# Side-chain edits in a nanobody modelled against PqqD

A phenylalanine, set in a helix among charged and aliphatic neighbours, is the most distinctive residue of the site examined here on PqqD, the peptide chaperone of pyrroloquinoline quinone biosynthesis. The site also takes in other helical residues, a short strand and adjoining loops. The binder was a 117-residue nanobody, numbered sequentially along its chain rather than by an antibody scheme. Every structure and outcome below reflects how a predictive model saw the interface, and none was measured in a laboratory.

Target sequence: MSEPSTDTSIPRLAVGCRVRTVSPDEAMLLVPEGALRLKGAASEIISLIDGQRSVNAITTLLQQKHPATDSSQIAAEVNQFLEKLHARSVLLYKD

Starting nanobody: EVQLVESGGGLVQTGGSLRLSCTASGSFLGFFDRGWYRQVPGTQYELVAGIELFRGIKYEDSVKGRFTISRDNAKNTLYLQMNSLKPEDTGMYYCAGYPFSGSAGSWGQGTQVTVSS

Predicted complex (target, then binder):
């Protein structure tokens, strides 16, 4: 039986934070303190945060897009990335 | 500002091994898509090894089979295990984002690797 990880929490960027797409593989995360350039996996994850997709929806989209990558590893990396943003108050969750 | 601290370099004989470490501190988002770069005397910076979640691990041809990149997200640490070292591997080693356009301001001090013949 596959691991049932259905996180229905909906992440959104905190007030004063935005994402600007630079290219298909690059985004800028704008925060009050400045800007962070994100590439690769980080840019793909941050670009899916729209205040409407749940964590599970973000993870599923990335698993479908990257079938050669281990699905549980994608889930773990998404969770770790979102957790780091949340710990820095860049990301909040809707109830 | 993120600070990257490379360590683990040193002087070693041909055929020897070293393990490099890179630890991120400050407000860094972790080691998604990170790599090791080196500057061999008389050359430009080159990618030695990179790790990307979706595209996997990439090695420069001359180090394949000898070097292994890995990471520990809980410790915010990136590793490079270097085996069967050759004099040609001598250089200053830096960690940075991968793929990375790089500027001098986004590197740490680096860690020197010197391989004697």
């Amino acid at each position: 039986m596959s691991e049932p990880s259905t996180d229905t929490s909906i992440p959104r960027l905190a007030v004063g934070c935005r994402v600007r797409t630079v290219s298909p593989d690059e985004a800028m995360l704008l925060v009050p303190e400045g800007a962070l350039r994100l590439k690769g996996a980080a840019s793909e994850i941050i670009s899916l945060i729209d205040g409407q997709r749940s964590v599970n929806a973000i993870t599923t989209l990335l698993q479908q897009k990257h079938p050669a990558t281990d699905s549980s590893q994608i889930a773990a990396e998404v969770n770790q990335f979102l957790e780091k943003l949340h710990a820095r108050s860049v990301l909040l969750y809707k109830d | 500002e993120v600070q990257l601290v490379e360590s683990g370099g040193g002087l070693v004989q041909t055929g020897g091994s070293l393990r490099l470490s890179c630890t991120a501190s400050g407000s860094f988002l972790g080691f998604f898509d990170r790599g090791w770069y080196r500057q061999v005397p008389g050359t430009q910076y080159e990618l030695v090894a990179g790790i990307e979640l979706f595209r996997g691990i990439k090695y420069e041809d001359s180090v394949k089979g000898r070097f292994t990149i890995s990471r520990d997200n809980a410790k915010n640490t990136l590793y490079l295990q270097m085996n069967s070292l050759k004099p040609e591997d001598t250089g200053m080693y830096y960690c940075a984002g991968y793929p990375f356009s790089g500027s001098a301001g986004s590197w740490g001090q680096g860690t020197q690797v010197t391989v004697s013949s």

Each mutant was made from the current lead, the best design up to that point, and compared with it. Its edits were carried forward only if it became the new lead. The starting nanobody could not be placed on the target with confidence, so its residues had no dependable contacts.

(1) The first mutant combined p.Phe32Ile in CDR1, replacing a ring with a branched chain, and p.Phe54Tyr in CDR2, adding a hydroxyl. The predicted effect was negative. The binding mode stayed uncertain, and neither edit could be singled out as the cause.

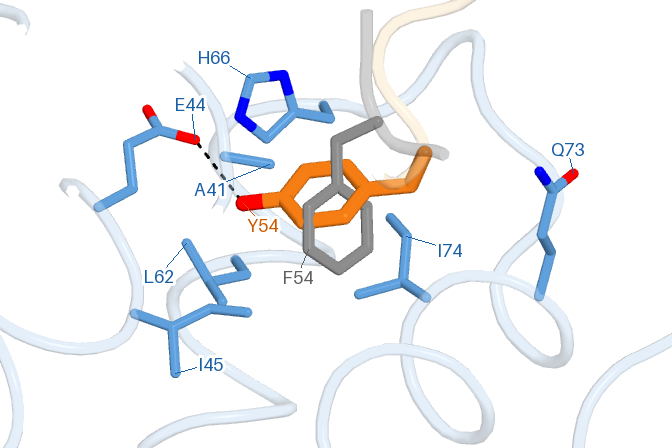
Binder edit p.Phe54Tyr near target Ala41, Glu44, Leu62 and His66, with the old binder laid onto the new pose; in the close-ups the old side chain is gray, the new one orange and target residues blue. Only one of the repeated predictions is pictured each time, with dashes for its possible hydrogen bonds; the discussion ignores those that don't recur across predictions.

(2) Flexible methionines entered both CDR1 and CDR2 through p.Leu29Met and p.Phe54Met. The modelled interface deteriorated, and with no reliable placement there were no contacts to explain why.

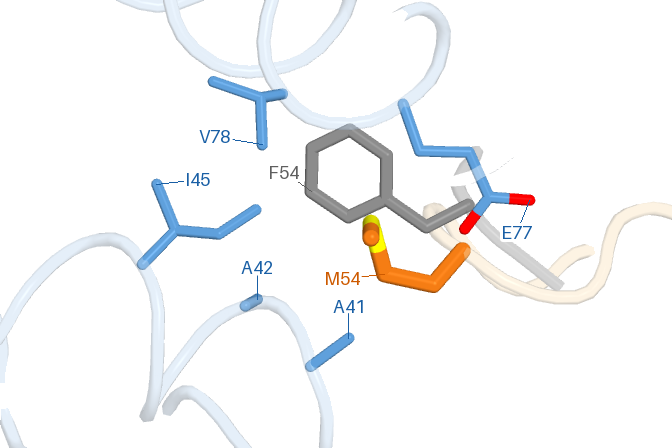
Binder edit p.Phe54Met near target Ala41, Ala42, Ile45 and Glu77, with the old binder laid onto the new pose.

(3) On its own, p.Phe54Trp enlarged the CDR2 ring. This was predicted to weaken binding. The pose remained unresolved, but the result suggested that extra aromatic bulk was no advantage here.

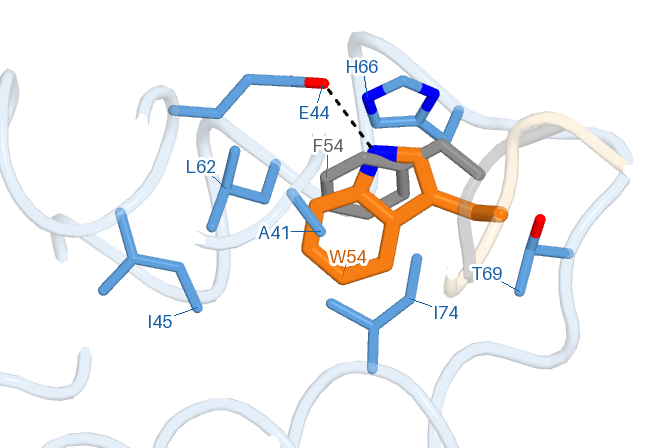
Binder edit p.Phe54Trp among target Ala41, Glu44, Leu62, His66 and Ile74.

(4) At the next CDR2 position, p.Arg55Tyr exchanged a positive charge for a neutral ring. The predicted effect was essentially neutral, and the current lead was kept. With both designs uncertainly placed, this said little about the value of the charge.

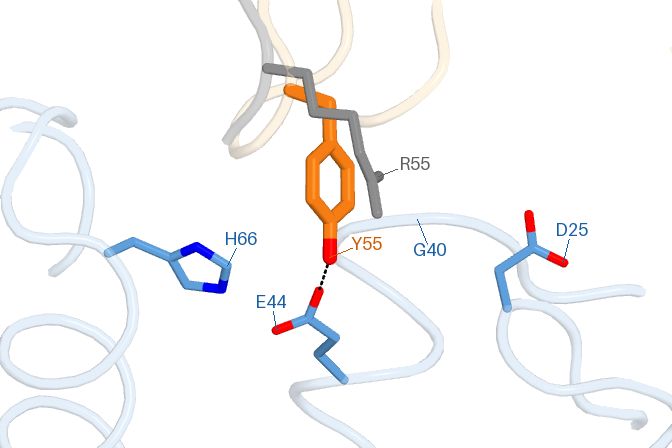
Binder edit p.Arg55Tyr beside target Asp25, Gly40, Glu44 and His66.

(5) The CDR1 edit p.Phe28Trp was paired with p.Phe54Tyr, so that both positions stayed aromatic but grew. The modelled interface deteriorated, again without a trustworthy pose. Both mutants carrying binder Tyr54 had lost ground, although neither tested it alone.

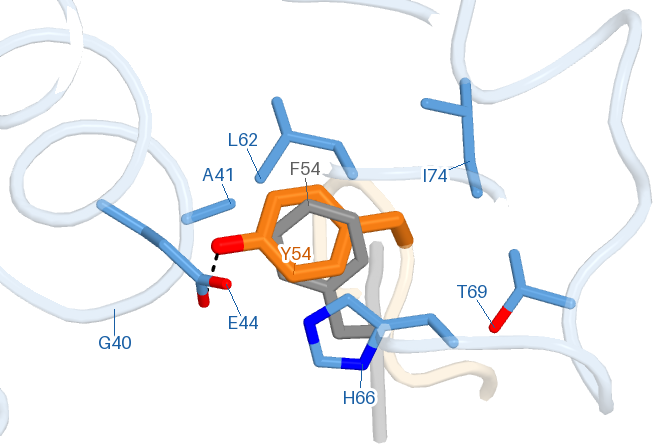
Binder edit p.Phe54Tyr among target Ala41, Glu44, His66 and Thr69.

(6) Together, p.Ser27Tyr and p.Phe54Ser added a ring to CDR1 and removed one from CDR2. Binding was predicted to weaken, and the orientation stayed undefined. Every mutant replacing binder Phe54 had now fared worse, which hinted that phenylalanine suited that position.

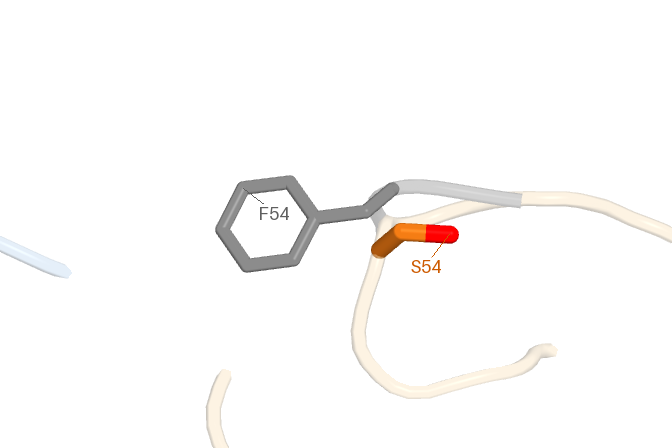
Binder edit p.Phe54Ser, with the old binder laid onto the new pose and no target residue close enough to be drawn.

(7) Aromatic residues gave way to smaller ones in p.Phe31Asn (CDR1) and p.Tyr98Ile (CDR3). The modelled interface improved, and this mutant became the current lead. A credible pose emerged, in which binder Asn31 only grazed target Lys84, and binder Ile98 lay lightly against target Lys39 and Gly40. Such marginal contacts hardly explained the gain. Losing one or both rings may have let neighbouring residues settle onto the target.

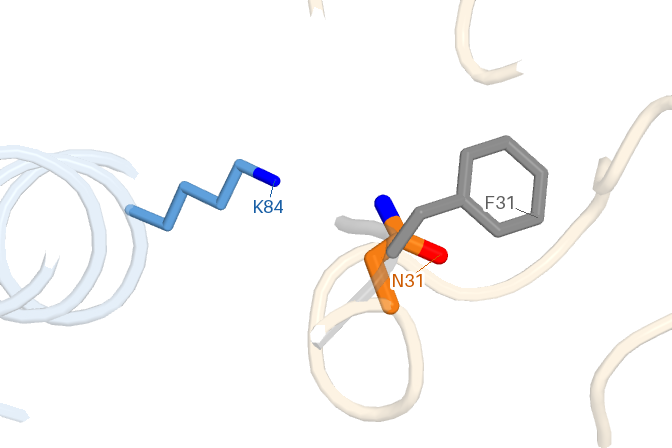
Binder edit p.Phe31Asn next to target Lys84.

(8) The edits p.Leu29Pro and p.Leu53Asp removed two binder leucines. In CDR1, Leu29 had packed against target Leu38, Phe81 and Leu85. In CDR2, Leu53 had rested on target Ala41, Gln73 and Glu77, with a backbone hydrogen bond to Thr69. The predicted effect was strongly negative, and the pose was no longer dependable. Proline may have distorted CDR1, and aspartate may have been repelled by target Glu77, but their shares could not be separated.

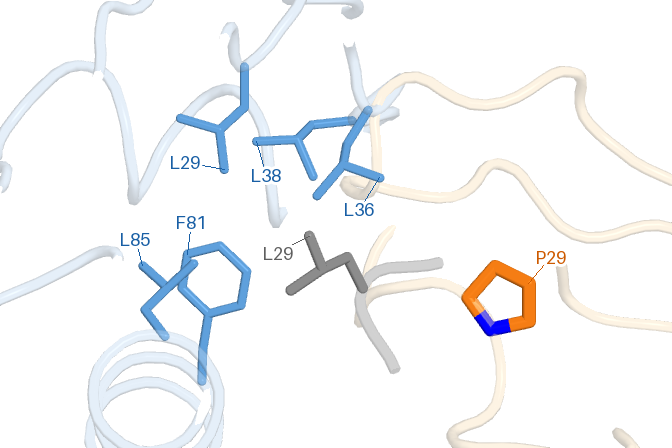
Binder edit p.Leu29Pro near target Leu29, Leu36, Leu38, Phe81 and Leu85, with the mutant laid onto the earlier design's pose.

(9) The single edit p.Phe32Arg replaced a binder ring that had covered target Ala41, Ala42, Ile45, Glu77 and Phe81. It was predicted to weaken binding, and the model lost confidence in the placement. Although Glu77 offered an opposite charge, the patch was mostly nonpolar and probably a costly place to bury arginine.

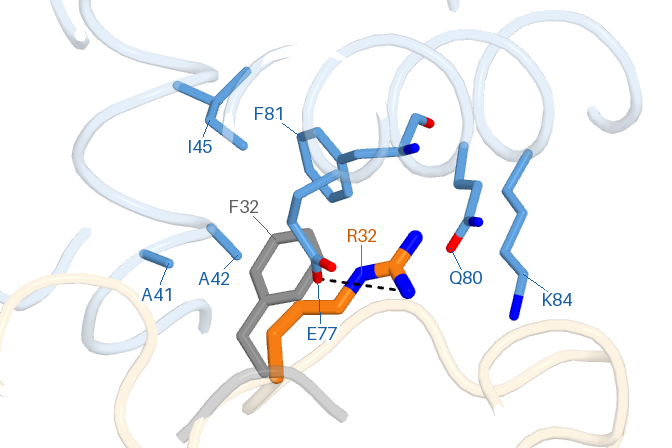
Binder edit p.Phe32Arg among target Ala41, Ala42, Ile45, Glu77 and Phe81.

(10) With p.Leu29Ile and p.Leu53His, the binder again changed the leucine on the target's Phe81 patch and the one beside target Ala41 and Glu77. The modelled interface deteriorated sharply, leaving no secure pose. Isoleucine branches closer to the backbone than leucine, and histidine is more polar, so either could have spoiled a close fit.

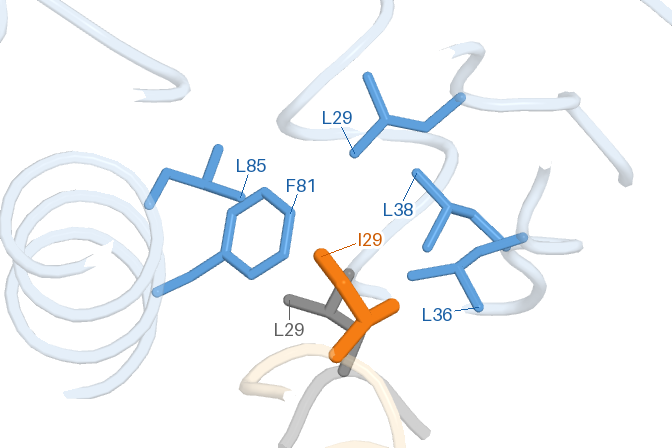
Binder edit p.Leu29Ile near target Leu36, Leu38, Phe81 and Leu85.

(11) Tested alone, p.Leu29Phe put a ring where the binder's leucine had met target Leu38, Phe81 and Leu85. The predicted effect was negative, and the binding mode became uncertain. Since phenylalanine is also hydrophobic, this patch appeared to select for shape as well, consistent with the losses in mutants carrying methionine, proline or isoleucine there.

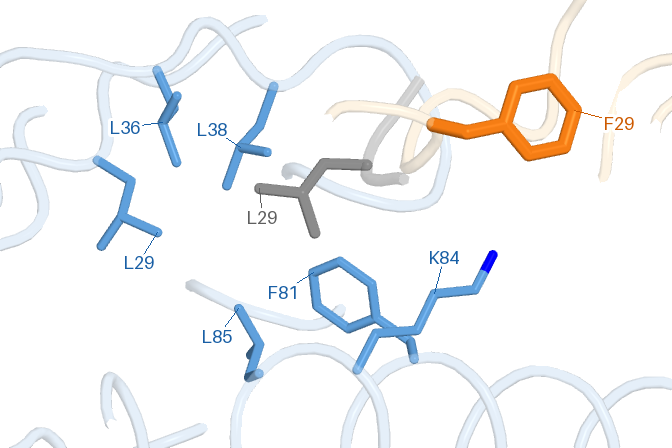
Binder edit p.Leu29Phe near target Leu38, Phe81, Lys84 and Leu85, with the mutant laid onto the earlier design's pose.

(12) In CDR3, p.Pro99Asp replaced a proline that had lain against target Asp25 and Lys39 and shared a backbone hydrogen bond with the latter. The modelled interface deteriorated, and no convincing pose remained. Any attraction to Lys39 may have been outweighed by repulsion from Asp25 or by a poor fit of the side chain.

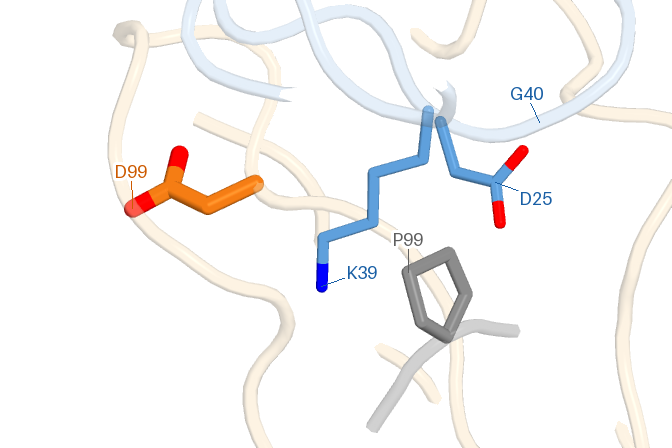
Binder edit p.Pro99Asp beside target Asp25, Lys39 and Gly40, with the mutant laid onto the earlier design's pose.

(13) The edit p.Phe32Ile returned, now with p.Ser101Asp in CDR3. Binder Phe32 had covered the patch spanning target Ala41, Ile45 and Phe81, while binder Ser101 had only brushed target Lys39. The pair was predicted to strengthen binding, and both edits passed into the current lead. Binder Ile32 kept nonpolar contact with target Ala41, Ala42 and Phe81, whereas binder Asp101 had no consistent partner. The contacts did not reveal which edit helped. Ile32 had also appeared in the unsuccessful first mutant, so its value may have depended on context.

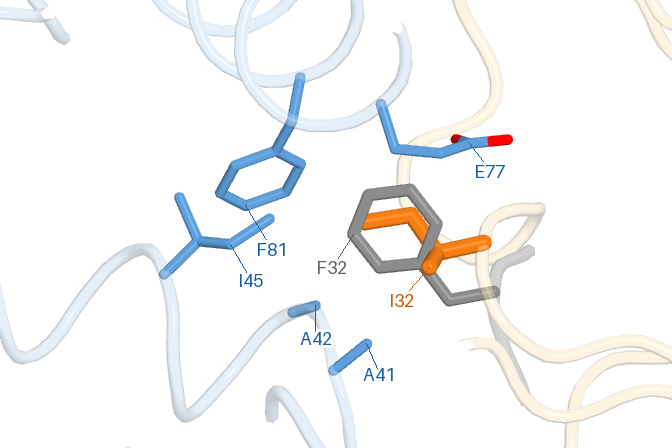
Binder edit p.Phe32Ile among target Ala41, Ala42, Ile45, Glu77 and Phe81.

(14) By itself, p.Pro99Gly removed the rigid CDR3 ring, which by then packed only against target Lys39. The modelled interface improved, giving a new current lead. Glycine made just glancing contact with target Arg37, Leu38 and Lys39, and the gains lay elsewhere. Binder Phe100 now packed on target Leu38, binder Asp101 formed a backbone-to-backbone hydrogen bond with target Arg37, and binder Phe54 reached target Thr69. Glycine's flexibility probably allowed CDR3 to align with the target's strand.

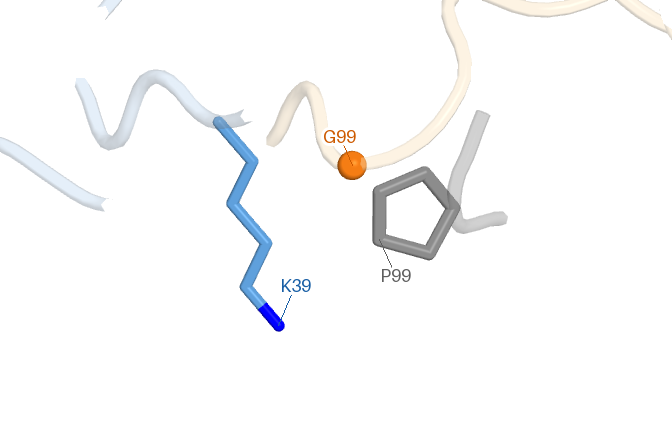
Binder edit p.Pro99Gly beside target Lys39.

(15) The next mutant carried p.Ile32Leu and p.Gly99Arg. The binder's isoleucine had been touching target Ala41, Ala42, Glu77 and Phe81, and its glycine had skimmed the target's strand. The predicted effect was markedly negative. Binder Leu32 kept the same partners, and binder Arg99 gained a salt bridge to target Asp25. However, binder Asp101 lost its backbone bond to target Arg37, and binder Phe54 left target Thr69. These losses reversed gains made with glycine, making arginine the likelier cause, though it was not tested alone.

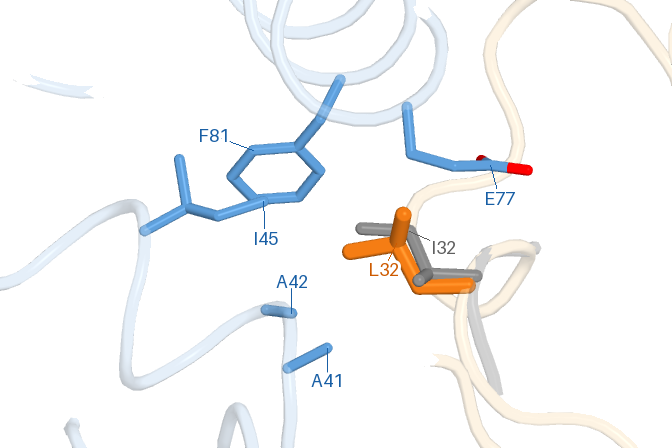
Binder edit p.Ile32Leu among target Ala41, Ala42, Ile45, Glu77 and Phe81.

(16) Here p.Ile32Phe restored the original ring over target Ala41, Ala42, Glu77 and Phe81. Alongside it, p.Leu53Gly deleted a side chain that had packed against target Ala41, Thr69, Gln73 and Glu77. Binding was predicted to weaken greatly, and the placement became unreliable. Because phenylalanine had been compatible with a defined pose earlier, the missing leucine seemed the more probable cause.

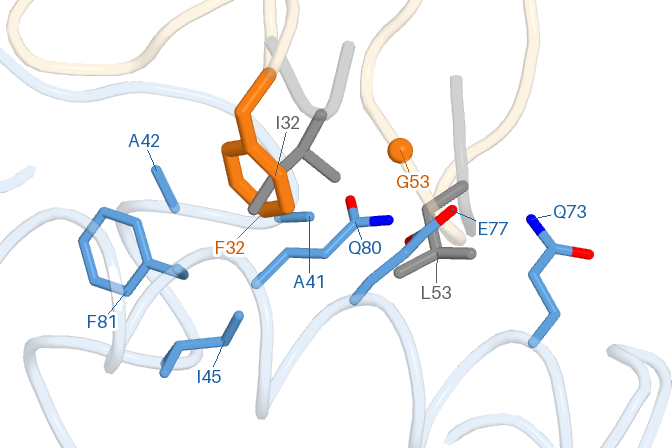
Binder edits p.Ile32Phe and p.Leu53Gly near target Ala41, Ile45, Gln73, Glu77 and Phe81.

(17) The lone edit p.Gly99Phe introduced a large ring where the binder had scarcely met target Arg37, Leu38 and Lys39. The modelled interface deteriorated. The ring packed on target Lys39, but binder Phe100 lost target Leu38, and binder Asp101 lost its backbone bond to target Arg37. As with proline and arginine, a side chain here seemed to make a local contact at the expense of the strand pairing.

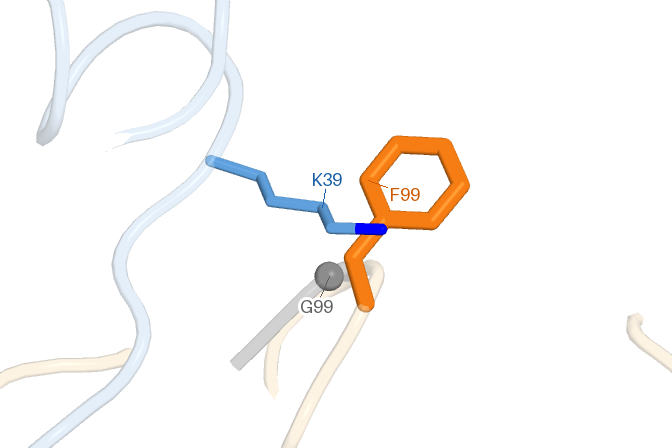
Binder edit p.Gly99Phe beside target Lys39.

(18) In CDR1, p.Ser27Asn and p.Phe28Leu altered residues that had backbone hydrogen bonds with target Arg88 and Lys84, respectively. The predicted effect was negative. Binder Leu28 kept its bond, but binder Asn27 merely brushed those two target residues. New hydrogen bonds linked binder Asn31 to target Lys84 and binder Gly99 to target Lys39, while CDR3 lost its packing on target Leu38 and its backbone bond to target Arg37. One or both edits may have shifted the whole nanobody.

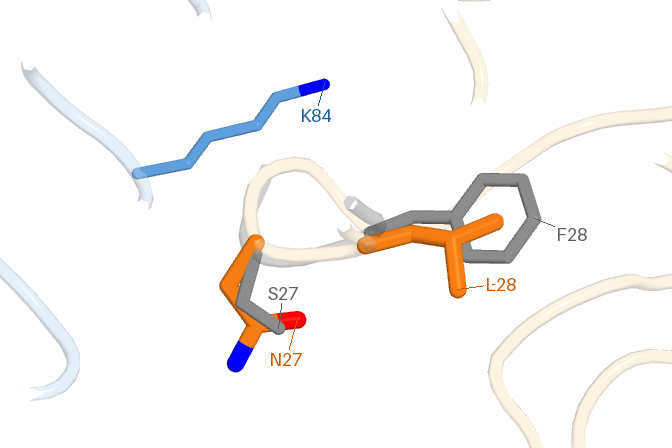
Binder edits p.Ser27Asn and p.Phe28Leu near target Lys84.

(19) The edits p.Phe28Ile and p.Asp101Ser were made together. Binder Phe28 had a backbone hydrogen bond with target Lys84, and binder Asp101 held target Arg37 through both a backbone bond and a salt bridge. The modelled interface deteriorated severely. Binder Ile28 made only faint contact with target Lys84 and Arg88, binder Ser101 hardly reached target Arg37, and binder Phe54 slipped off target Thr69. Loosening both CDR1 and CDR3 plausibly explained the large loss, which could not be assigned to either edit.

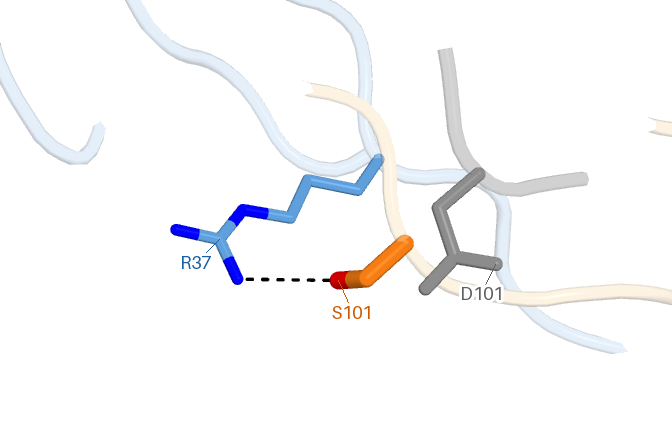
Binder edit p.Asp101Ser beside target Arg37.

The best design overall was mutant 14, carrying p.Phe31Asn, p.Phe32Ile, p.Tyr98Ile, p.Pro99Gly and p.Ser101Asp. It was predicted to bind far better than the starting nanobody, although confidence in its interface was only moderate.

Final nanobody: EVQLVESGGGLVQTGGSLRLSCTASGSFLGNIDRGWYRQVPGTQYELVAGIELFRGIKYEDSVKGRFTISRDNAKNTLYLQMNSLKPEDTGMYYCAGIGFDGSAGSWGQGTQVTVSS

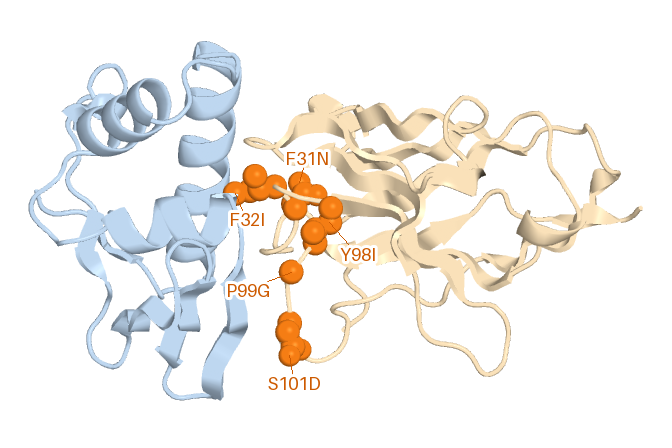
The final complex, with the target in pale blue, the binder in pale orange and the side chains that differ from the start as orange spheres.

For this target, the predictions favored a closely fitted nonpolar centre. Binder Leu29 lay on target Phe81, Lys84, Leu85 and Arg88, and binder Ile32 joined it at Phe81 while covering Ala41 and Ala42. Binder Leu53 packed between target Ala41, Thr69, Gln73 and Glu77, and binder Phe54 sat among target Ala41, Glu44, Leu62, His66, Thr69 and Ile74.

Polar contacts surrounded this centre. Binder Ser27 and Phe28 made backbone hydrogen bonds with target Arg88 and Lys84, and binder Asp33 bonded to the backbone of target Ala41. Binder Arg55 and framework Arg71 formed salt bridges with target Asp25 and Glu77, respectively, although their importance was not established. Along the target's strand, the predictions favored glycine at binder position 99, which apparently let Phe100 reach target Leu38 and the acidic Asp101 pair with target Arg37.

The predictions argued against arginine at binder position 32, a ring at 29 and any of the side chains tried at 99. Replacing binder Phe28, Leu53 or Phe54 was also disfavored, though mostly on evidence from paired edits. In these models, a new salt bridge or packing contact did not pay when the pairing of CDR3 with the target's strand was lost.